The surface this antibody Fv covers is mostly helical, with a short stretch of strand alongside, and it mixes oily side chains with charged ones. It belongs to a RelE/ParE family toxin of a type II toxin-antitoxin system from the Chryseobacterium group, possibly just one domain of that protein.

The target sequence is: MFQIEWSVTASKQRAIALEFWIEHNKSQTYSKKIFKESLRFEKLLVKNPFLGQITDFYEVRRVLILKNFSMYYKILNNLILIVAFRDNRRNPNNLEIDK

The starting antibody is: VH: EVQLQQSGPDLVKPGASVKISCKTSGYISIETALHWVKQSHGKSLEWIGGIVLGIGYTSYNQKFKDKATMTVDKSSSTGYMELRSLTSEDSAVYYCTRVDGIFGRSVYFAYWGQGTLVTVSS VL: DIQMTQTTSSLSASLGDRVTITCSASQGIGRNLNWYQQKPDGTVKLLIYYTSNLQSGVPSRFSGSGSGTDYSLTISNLEPEDIATYYCQQSTIYTSTFGGGTKLEIK

The two are predicted to dock like this:
Amino acid sequence: MFQIEWSVTASKQRAIALEFWIEHNKSQTYSKKIFKESLRFEKLLVKNPFLGQITDFYEVRRVLILKNFSMYYKILNNLILIVAFRDNRRNPNNLEIDK
Amino acid sequence: EVQLQQSGPDLVKPGASVKISCKTSGYISIETALHWVKQSHGKSLEWIGGIVLGIGYTSYNQKFKDKATMTVDKSSSTGYMELRSLTSEDSAVYYCTRVDGIFGRSVYFAYWGQGTLVTVSS
Amino acid sequence: DIQMTQTTSSLSASLGDRVTITCSASQGIGRNLNWYQQKPDGTVKLLIYYTSNLQSGVPSRFSGSGSGTDYSLTISNLEPEDIATYYCQQSTIYTSTFGGGTKLEIK
């Protein structure tokens, strides 16, 4: 069975997105949805690791969260490693992956 | 320094409800979570659920989803757990724990409160 | 549901002994395995997280190992303060399961 892990970089990127949308909206509601959807996609990826679209990065796949966020991952044996989380509206071409 | 201070012991009647508090200190991030753990006398630790303080996301052990309700008051850095429809099987020590982040998929309970004894008398 | 089994419920050892406490999971959990110490007064603290990482402030005589379904907590030089019950735990944001505990007593 596949296991899910988040890189330090991906965890920080998600946290930054959650904090931004709380401040922007003056409400936690949207950030709660973002967080919840990222967890739902973890479960989907465990069941279907190849669900995400292939990207230009070597062995990195991507799924869309709420249309506007990208969750990037690698498949390593029985591990799904989340390597980046991006708010597509704010940083469409700036992707950092944990080294 | 992270500290967890729980409310004092409660003696309650069957059918009533009780609300336990857990106040935390130190730096709190968007992903800081409080978790609740039950221990009946002479028994193992049993996870009840957790709540992410910054966003209010909750996760419950299915066994407790109809028994427990977790809430937070961000302004006082305090979490609450309400137990309803109490029976003698709910008599236990209830611990709150704090998680400041996730290491991989693992959630480890780095900080523990002192425990709150709930006694349901018949 | 993942079940955590600590087959030994009670263990006696002498001061200075090397003590090993075991824990098994009903299915593979990778390295998602934590160890806790509960003192007789009820105080609980984290010892080891993610199979082998020593929590800050925990003496180096404690160590953890294992993989897949089988895990161990080792105390290399038993001291009087180690009288406690030791629990293993697997935990994610979705679920958490504790083992039944191993009560350690000193002869």
């Amino acid at each position: 069975m596949f296991q899910i892990e988040w890189s330090v970089t991906a965890s920080k990127q998600r946290a930054i997105a959650l904090e931004f949308w709380i401040e922007h909206n003056k409400s936690q509601t949207y950030s709660k949805k973002i967080f919840k959807e990222s967890l739902r996609f973890e479960k989907l990826l465990v069941k279907n690791p190849f669900l995400g679209q292939i990207t230009d990065f070597y062995e990195v796949r991507r799924v869309l969260i709420l249309k506007n966020f990208s969750m990037y991952y690698k498949i390593l044996n029985n591990l799904i490693l989340i390597v980046a989380f991006r708010d597509n509206r704010r940083n469409p071409n700036n992707l950092e992956i944990d080294k | 320094e992270v500290q967890l201070q729980q409310s004092g012991p409660d003696l309650v009647k069957p059918g009533a409800s009780v609300k336990i508090s857990c106040k935390t200190s130190g730096y709190i991030s968007i992903e800081t979570a409080l978790h609740w753990v039950k221990q009946s006398h002479g028994k193992s630790l049993e996870w009840i659920g957790g709540i992410v303080l910054g966003i209010g996301y909750t996760s419950y052990n299915q066994k407790f989803k109809d028994k427990a309700t977790m809430t937070v008051d961000k302004s006082s850095s305090t979490g609450y757990m309400e137990l309803r429809s109490l029976t003698s099987e709910d008599s236990a020590v209830y611990y709150c724990t704090r998680v400041d982040g996730i290491f991989g998929r693992s959630v480890y309970f780095a900080y523990w409160g002192q425990g709150t004894l709930v006694t349901v008398s018949s | 549901d993942i079940q955590m089994t600590q087959t030994t419920s009670s263990l006696s050892a002498s001061l200075g002994d090397r003590v090993t406490i075991t824990c098994s999971a009903s299915q593979g959990i990778g390295r998602n395995l934590n160890w806790y110490q509960q003192k007789p007064d009820g105080t609980v603290k984290l010892l080891i997280y993610y199979t082998s990482n020593l929590q800050s402030g925990v003496p180096s005589r404690f160590s953890g190992s294992g993989s897949g379904t089988d895990y161990s907590l080792t105390i290399s030089n038993l001291e009087p303060e180690d009288i406690a019950t030791y629990y293993c735990q697997q935990s994610t944001i979705y679920t958490s399961t504790f083992g039944g505990g191993t009560k350690l007593e000193i002869k």

Every structure here is a model, and every verdict on binding is a prediction drawn from the modelled interface, not a measurement. Antibody residues carry H: or L: for the heavy or light chain, numbered sequentially along each, while target residues have no prefix. Each candidate is built on and compared with the incumbent, the best design so far.

What does L:Tyr94Asp do in CDR-L3? Predicted affinity increases, and this candidate becomes the incumbent. The tyrosine lies against Leu39 and Lys43 and hydrogen-bonds to Glu42 and the backbone of Leu39. Aspartate trades all that for a salt bridge with Lys43, which suggests that matching the lysine's charge is worth more here than the ring.

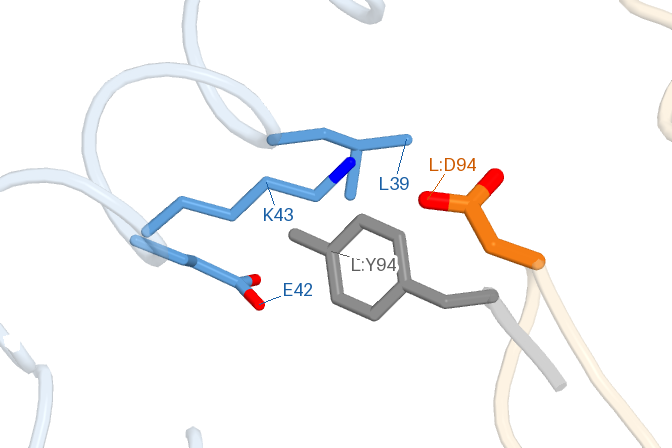
L:Tyr94Asp near Leu39, Glu42 and Lys43, with the old side chain gray, the new one orange and the target's residues blue. Here and below, any dashes link polar atoms that lie close in one sampled model; a bond that most other predictions lack is treated as absent in the text.

How about H:Glu31Gln in CDR-H1? The modelled interaction gets stronger, so this change is carried forward too. The glutamate, which pairs with Arg14 in the starting model, only grazes Ser11 and Ala15 in the incumbent. Glutamine hydrogen-bonds to Ser11 and Arg14 and rests on Ala15 and Leu18, while H:Val52 picks up Phe35 and H:Arg105 picks up Glu42. A neutral amide is probably easier than a charge to tuck against this partly hydrophobic helix.

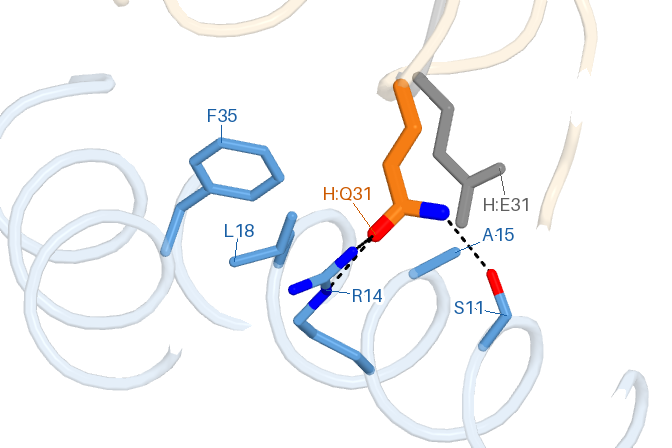
H:Glu31Gln among Ser11, Arg14, Ala15 and Leu18.

What if H:Gln31Arg comes with H:Gly104Ile in CDR-H3 and L:Gly30Tyr in CDR-L1? Predicted affinity falls sharply, and the model cannot place the antibody reliably. Arginine removes the amide and could put a positive charge beside Arg14, while bulky side chains replace two glycines at the fringe of the contact. Any of these might be responsible.

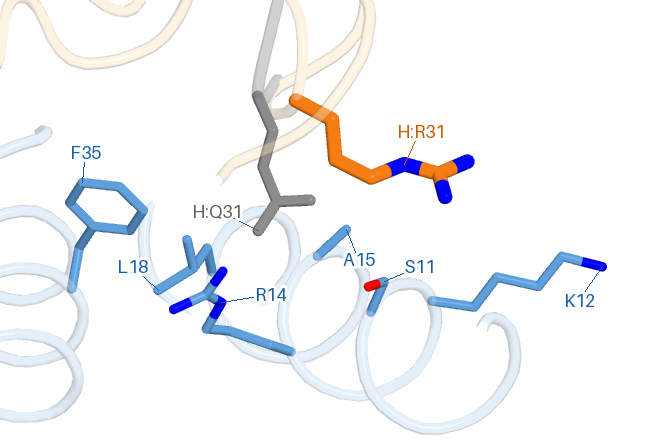
H:Gln31Arg with Ser11, Arg14, Ala15 and Leu18.

Does L:Ile29Val in CDR-L1 make a difference? Predicted affinity holds level, and the incumbent stays. Both side chains merely brush Gln3, so losing one carbon apparently costs little.

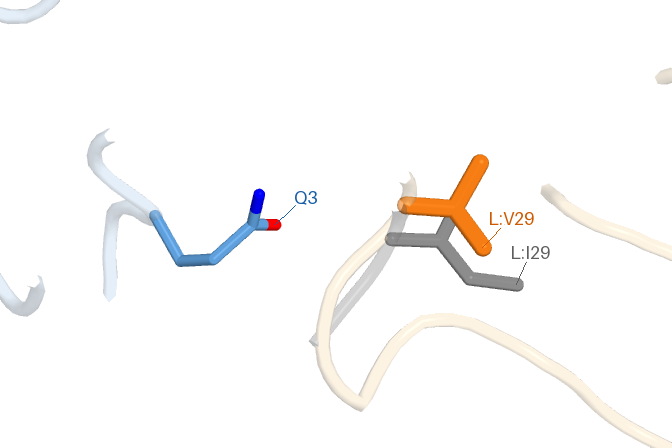
L:Ile29Val beside Gln3.

And L:Arg31Tyr, in the same loop? It ranks about the same and is not kept. Arginine is only loosely in touch with Glu5, whereas tyrosine lies against it and forms a hydrogen bond. The added contact brings no predicted gain, perhaps because it comes at the price of a complementary charge.

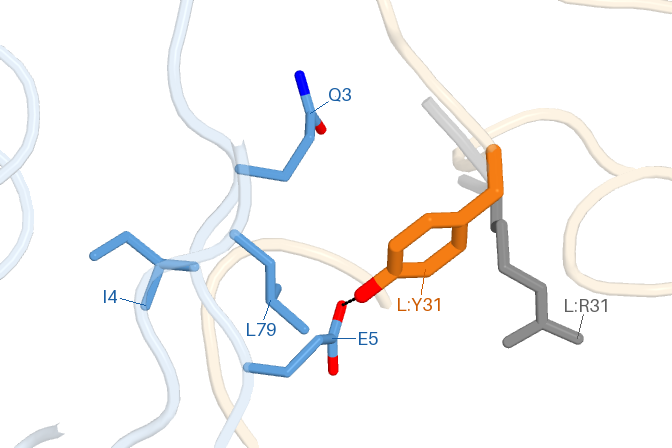
L:Arg31Tyr near Gln3, Ile4 and Glu5.

What comes of L:Gly28Ser, also in CDR-L1? The modelled interaction is essentially unchanged. Serine, like glycine, hardly reaches Met1. A hydrogen bond from the framework residue H:Lys74 to Gln28 disappears at no evident cost.

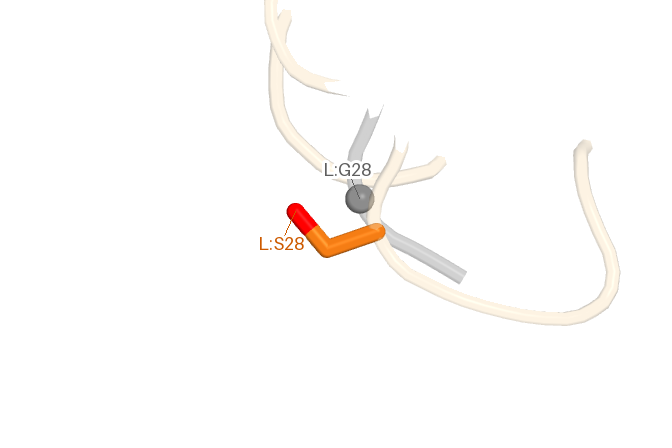
L:Gly28Ser, with no target residue near enough to be drawn.

What happens with H:Arg105Gly in CDR-H3? The candidate is predicted to bind about as well as the incumbent, which remains. Arginine's packing against Ile4 and Glu42 gives way to a backbone hydrogen bond with Glu42. Elsewhere, H:Gly54 takes over the backbone bond to Gln28 from H:Ile55, which also leaves Lys32, and the H:Lys74 bond goes. The long side chain seems dispensable.

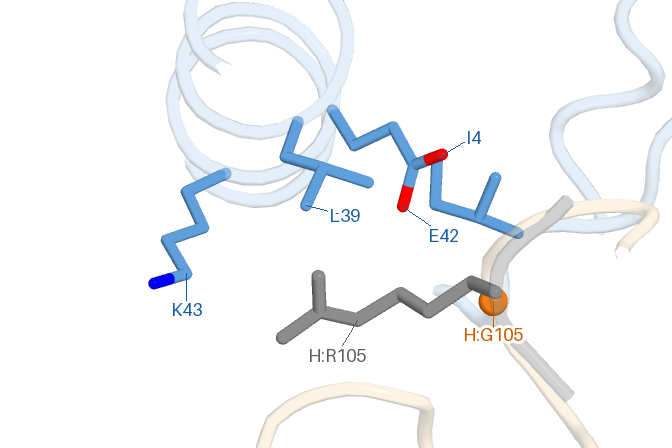
H:Arg105Gly near Ile4, Leu39, Glu42 and Lys43.

How does L:Ile29Leu fare in CDR-L1? Predicted affinity stays where it is. Leucine skims Gln3 just as isoleucine does, and the H:Lys74 bond to Gln28 drops out again. With three aliphatic residues ranking alike, their exact shape appears unimportant.

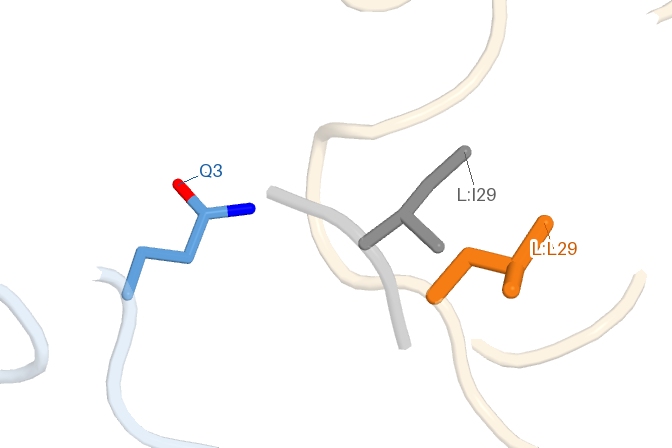
L:Ile29Leu beside Gln3.

Suppose we combine H:Ile102Trp and H:Arg105Leu in CDR-H3 with L:Gly30Glu? The candidate ranks far worse and yields no trustworthy pose. In the incumbent, H:Ile102 grazes Ser11, L:Gly30 grazes Gln3, and H:Arg105 leans on Ile4 and Glu42. The large tryptophan or the new charge could be disruptive, but we cannot separate the three changes.

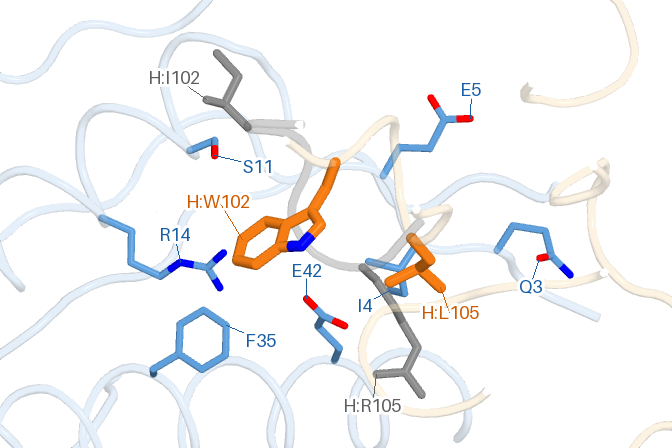
H:Arg105Leu and H:Ile102Trp laid onto the incumbent's pose, with Ile4, Ser11, Arg14 and Glu42.

What about exchanging one aromatic for another, H:Tyr57Trp in CDR-H2? Predicted affinity decreases steeply, and no dependable complex emerges. Tyrosine nestles against Phe35, Leu39, Lys32 and Lys36, where a flat ring suits both the hydrophobic residues and the lysines' carbon stems. The larger indole may simply not fit.

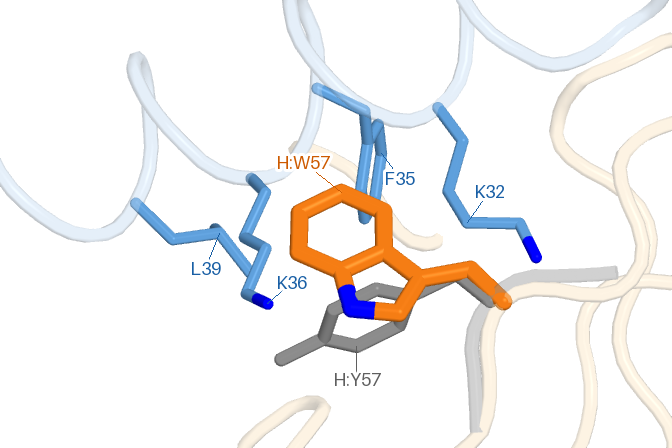
H:Tyr57Trp laid onto the incumbent's pose, among Lys32, Phe35, Lys36 and Leu39.

Where does H:Ile102Leu in CDR-H3 leave us? It ranks level with the incumbent and is set aside. A glancing contact with Ser11 becomes one with Val8, and the H:Lys74 bond to Gln28 is lost. Neither isomer engages the target much.

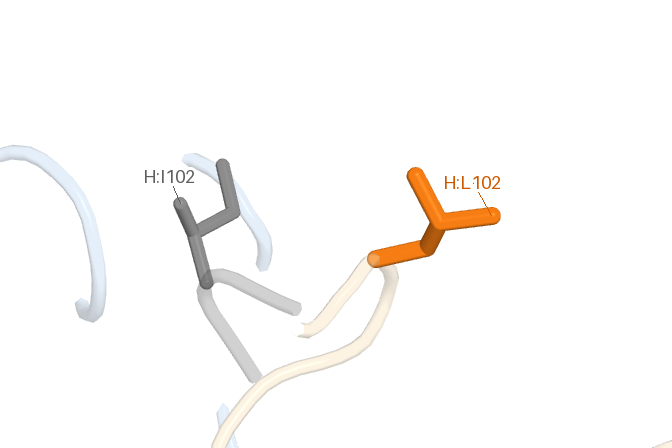
H:Ile102Leu, with the old binder laid onto the new pose and no target residue near enough to be drawn.

And if H:Ile102Leu is joined by H:Tyr57Asp and L:Gly30Ser? The modelled interaction gets much weaker, with the antibody's placement uncertain. Since the leucine is neutral alone, suspicion falls on the other two. Aspartate removes the ring that covers Phe35 and Leu39, a plausible cause, although the serine is not tested separately.

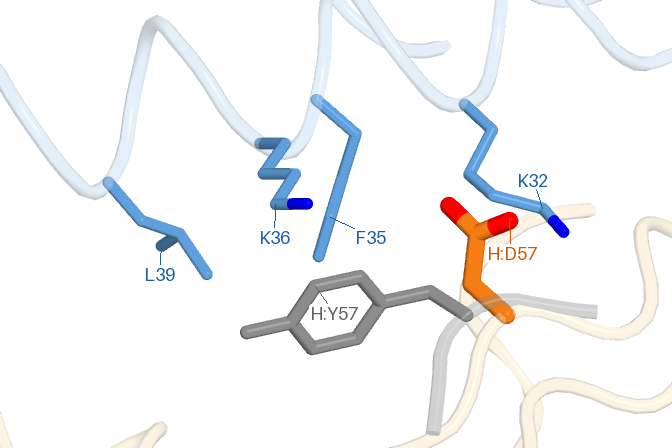
H:Tyr57Asp laid onto the incumbent's pose, among Lys32, Phe35, Lys36 and Leu39.

What does H:Ser106Ala do in CDR-H3? Predicted affinity barely moves, and the incumbent stands. Serine's faint contact with Ile4 vanishes and H:Tyr57 slips off Lys32, so neither seems to contribute much.

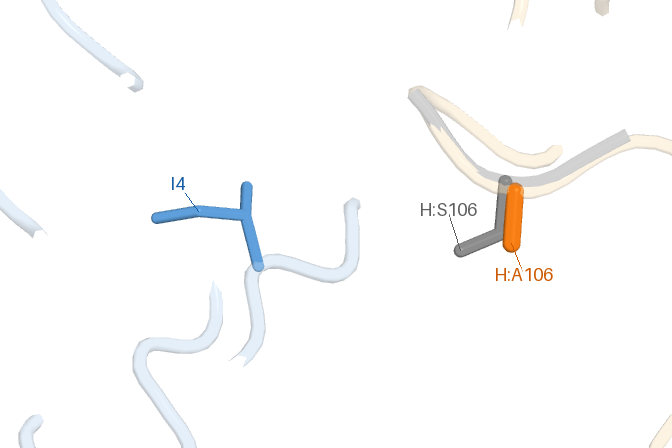
H:Ser106Ala beside Ile4.

What follows from H:Phe103Asn, H:Arg105Val and H:Val107Gly together in CDR-H3? Predicted affinity rises substantially, and all three enter the new incumbent. Phenylalanine sits on Val8, whereas asparagine lies against Trp6 and hydrogen-bonds to its backbone, a natural pairing for an amide and a strand. Valine at H:105 gives up Ile4 and Glu42 and just brushes Phe35, while H:107 has no lasting target contact before or after. Meanwhile L:Ile93 gains packing on Ile4, Glu42 and Lys43. A slimmer loop may let the light chain settle closer, but the credit belongs to the set.

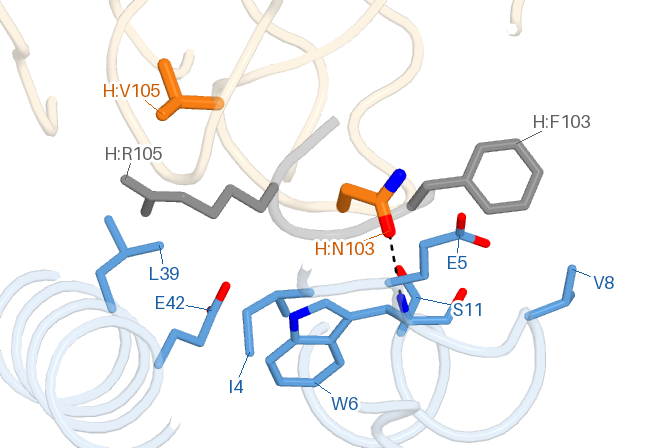
H:Phe103Asn and H:Arg105Val near Ile4, Trp6, Val8 and Glu42.

How do H:Gln31Asp, H:Gly54Phe in CDR-H2 and H:Gly104Ser work out together? The candidate is predicted to bind far worse. Aspartate forms a salt bridge with Arg14 but forfeits glutamine's bonds to Ser11 and its packing on Ala15 and Leu18. Phenylalanine, like the glycine it replaces, only skims Ile22 and Gln28, and serine loses slight contacts with Arg14 and Phe35. L:Ile93 also leaves Ile4, and a salt bridge the incumbent makes between L:Arg31 and Glu5 breaks. The result fits a preference for an amide at H:31 without isolating it.

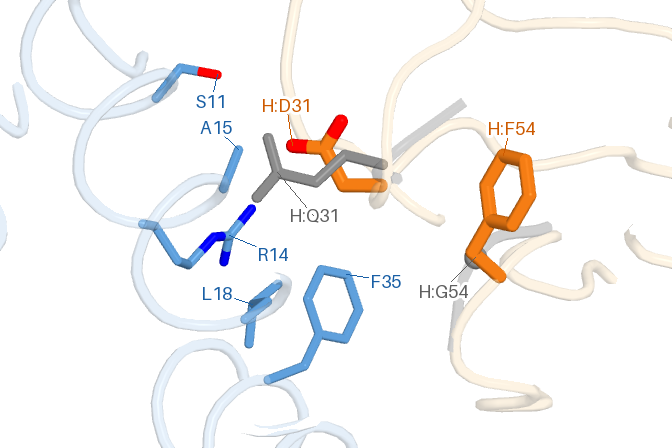
H:Gln31Asp and H:Gly54Phe, with Ser11, Arg14, Ala15 and Leu18.

What is the effect of H:Tyr57Ser in CDR-H2? Predicted affinity falls a long way. Serine scarcely reaches Lys32, Phe35 and Lys36, and misses Leu39. The pose shifts, parting H:Ile30 from Ile22, L:Arg31 from Glu5 and L:Ile93 from Ile4. Since both larger and smaller replacements lower predicted affinity, tyrosine probably supplies a close fit that positions the whole antibody.

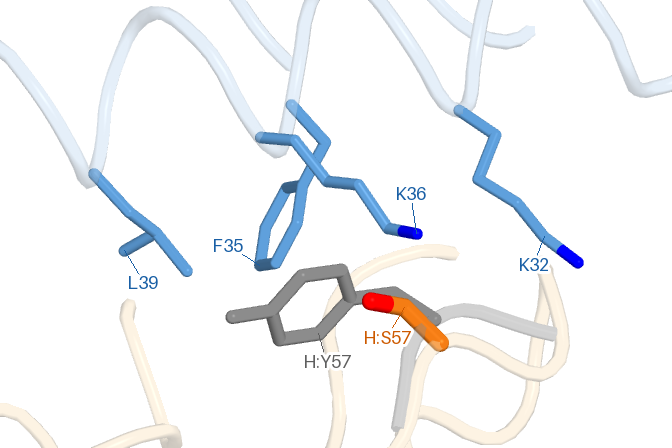
H:Tyr57Ser among Lys32, Phe35, Lys36 and Leu39.

What about L:Gly30Leu in CDR-L1? It ranks worse, so the incumbent stays. Glycine only grazes Gln3, while leucine rests on Met1 and Phe2, and H:Ile102 gains packing on Ser7 and Ser11. However, the L:Arg31 salt bridge with Glu5 is lost. A side chain here may disturb the loop, which would also fit the poor ranking of the combinations carrying tyrosine, glutamate or serine at this position.

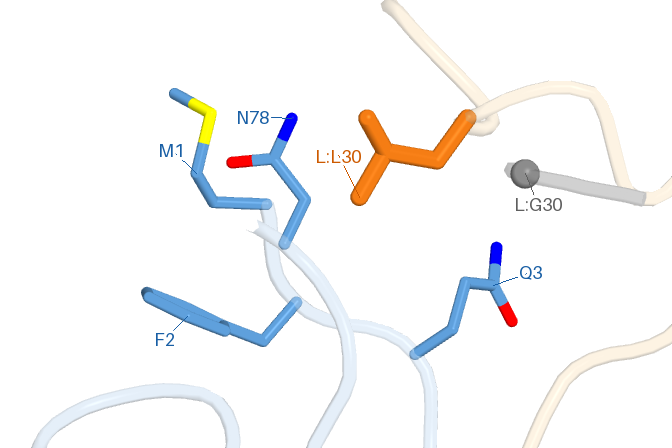
L:Gly30Leu near Met1, Phe2 and Gln3.

The best design overall carries L:Tyr94Asp, H:Glu31Gln, H:Phe103Asn, H:Arg105Val and H:Val107Gly. It ranks far better than the start, and its interface is predicted with confidence.

Its sequence is: VH: EVQLQQSGPDLVKPGASVKISCKTSGYISIQTALHWVKQSHGKSLEWIGGIVLGIGYTSYNQKFKDKATMTVDKSSSTGYMELRSLTSEDSAVYYCTRVDGINGVSGYFAYWGQGTLVTVSS VL: DIQMTQTTSSLSASLGDRVTITCSASQGIGRNLNWYQQKPDGTVKLLIYYTSNLQSGVPSRFSGSGSGTDYSLTISNLEPEDIATYYCQQSTIDTSTFGGGTKLEIK

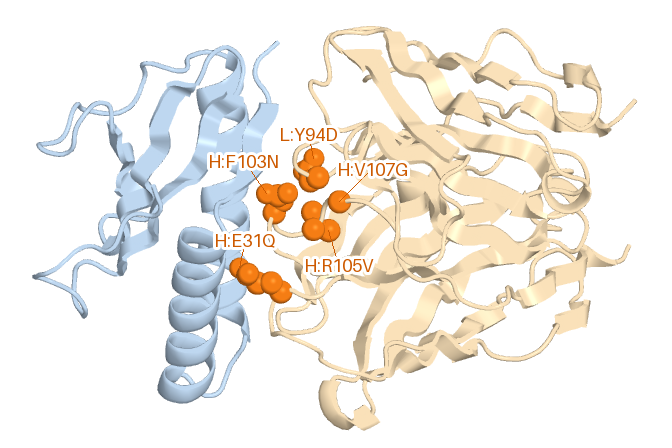
The whole final complex, with the target pale blue, the antibody pale orange and the side chains that differ from the start as orange spheres.

So what does this target want? The predictions favor a hydrophobic center, with tyrosine at H:57 covering Phe35, Lys36 and Leu39, supported by H:Val52 and H:Ile55 on Phe35. On the other helix, H:Ile30 lies along Ala15, Leu18, Glu19 and Ile22, and a neutral amide at H:31 bonds to Ser11 and Arg14. Lys43 is best met by an acid at L:94, next to the aliphatic L:Ile93. The strand takes polar partners: L:Asn32 and the backbone of L:Gly28 for Gln3, L:Arg31 for Glu5, and H:Asn103, within a slimmed CDR-H3, for the backbone of Trp6.

The predictions argue against resizing H:Tyr57 or adding bulk at L:Gly30, and give weaker warning, from combined changes alone, against replacing H:Gly104 or putting a charge back at H:31. Conservative swaps at L:28, L:29, H:102 and H:106 offer little, and an extra contact does not by itself raise predicted affinity.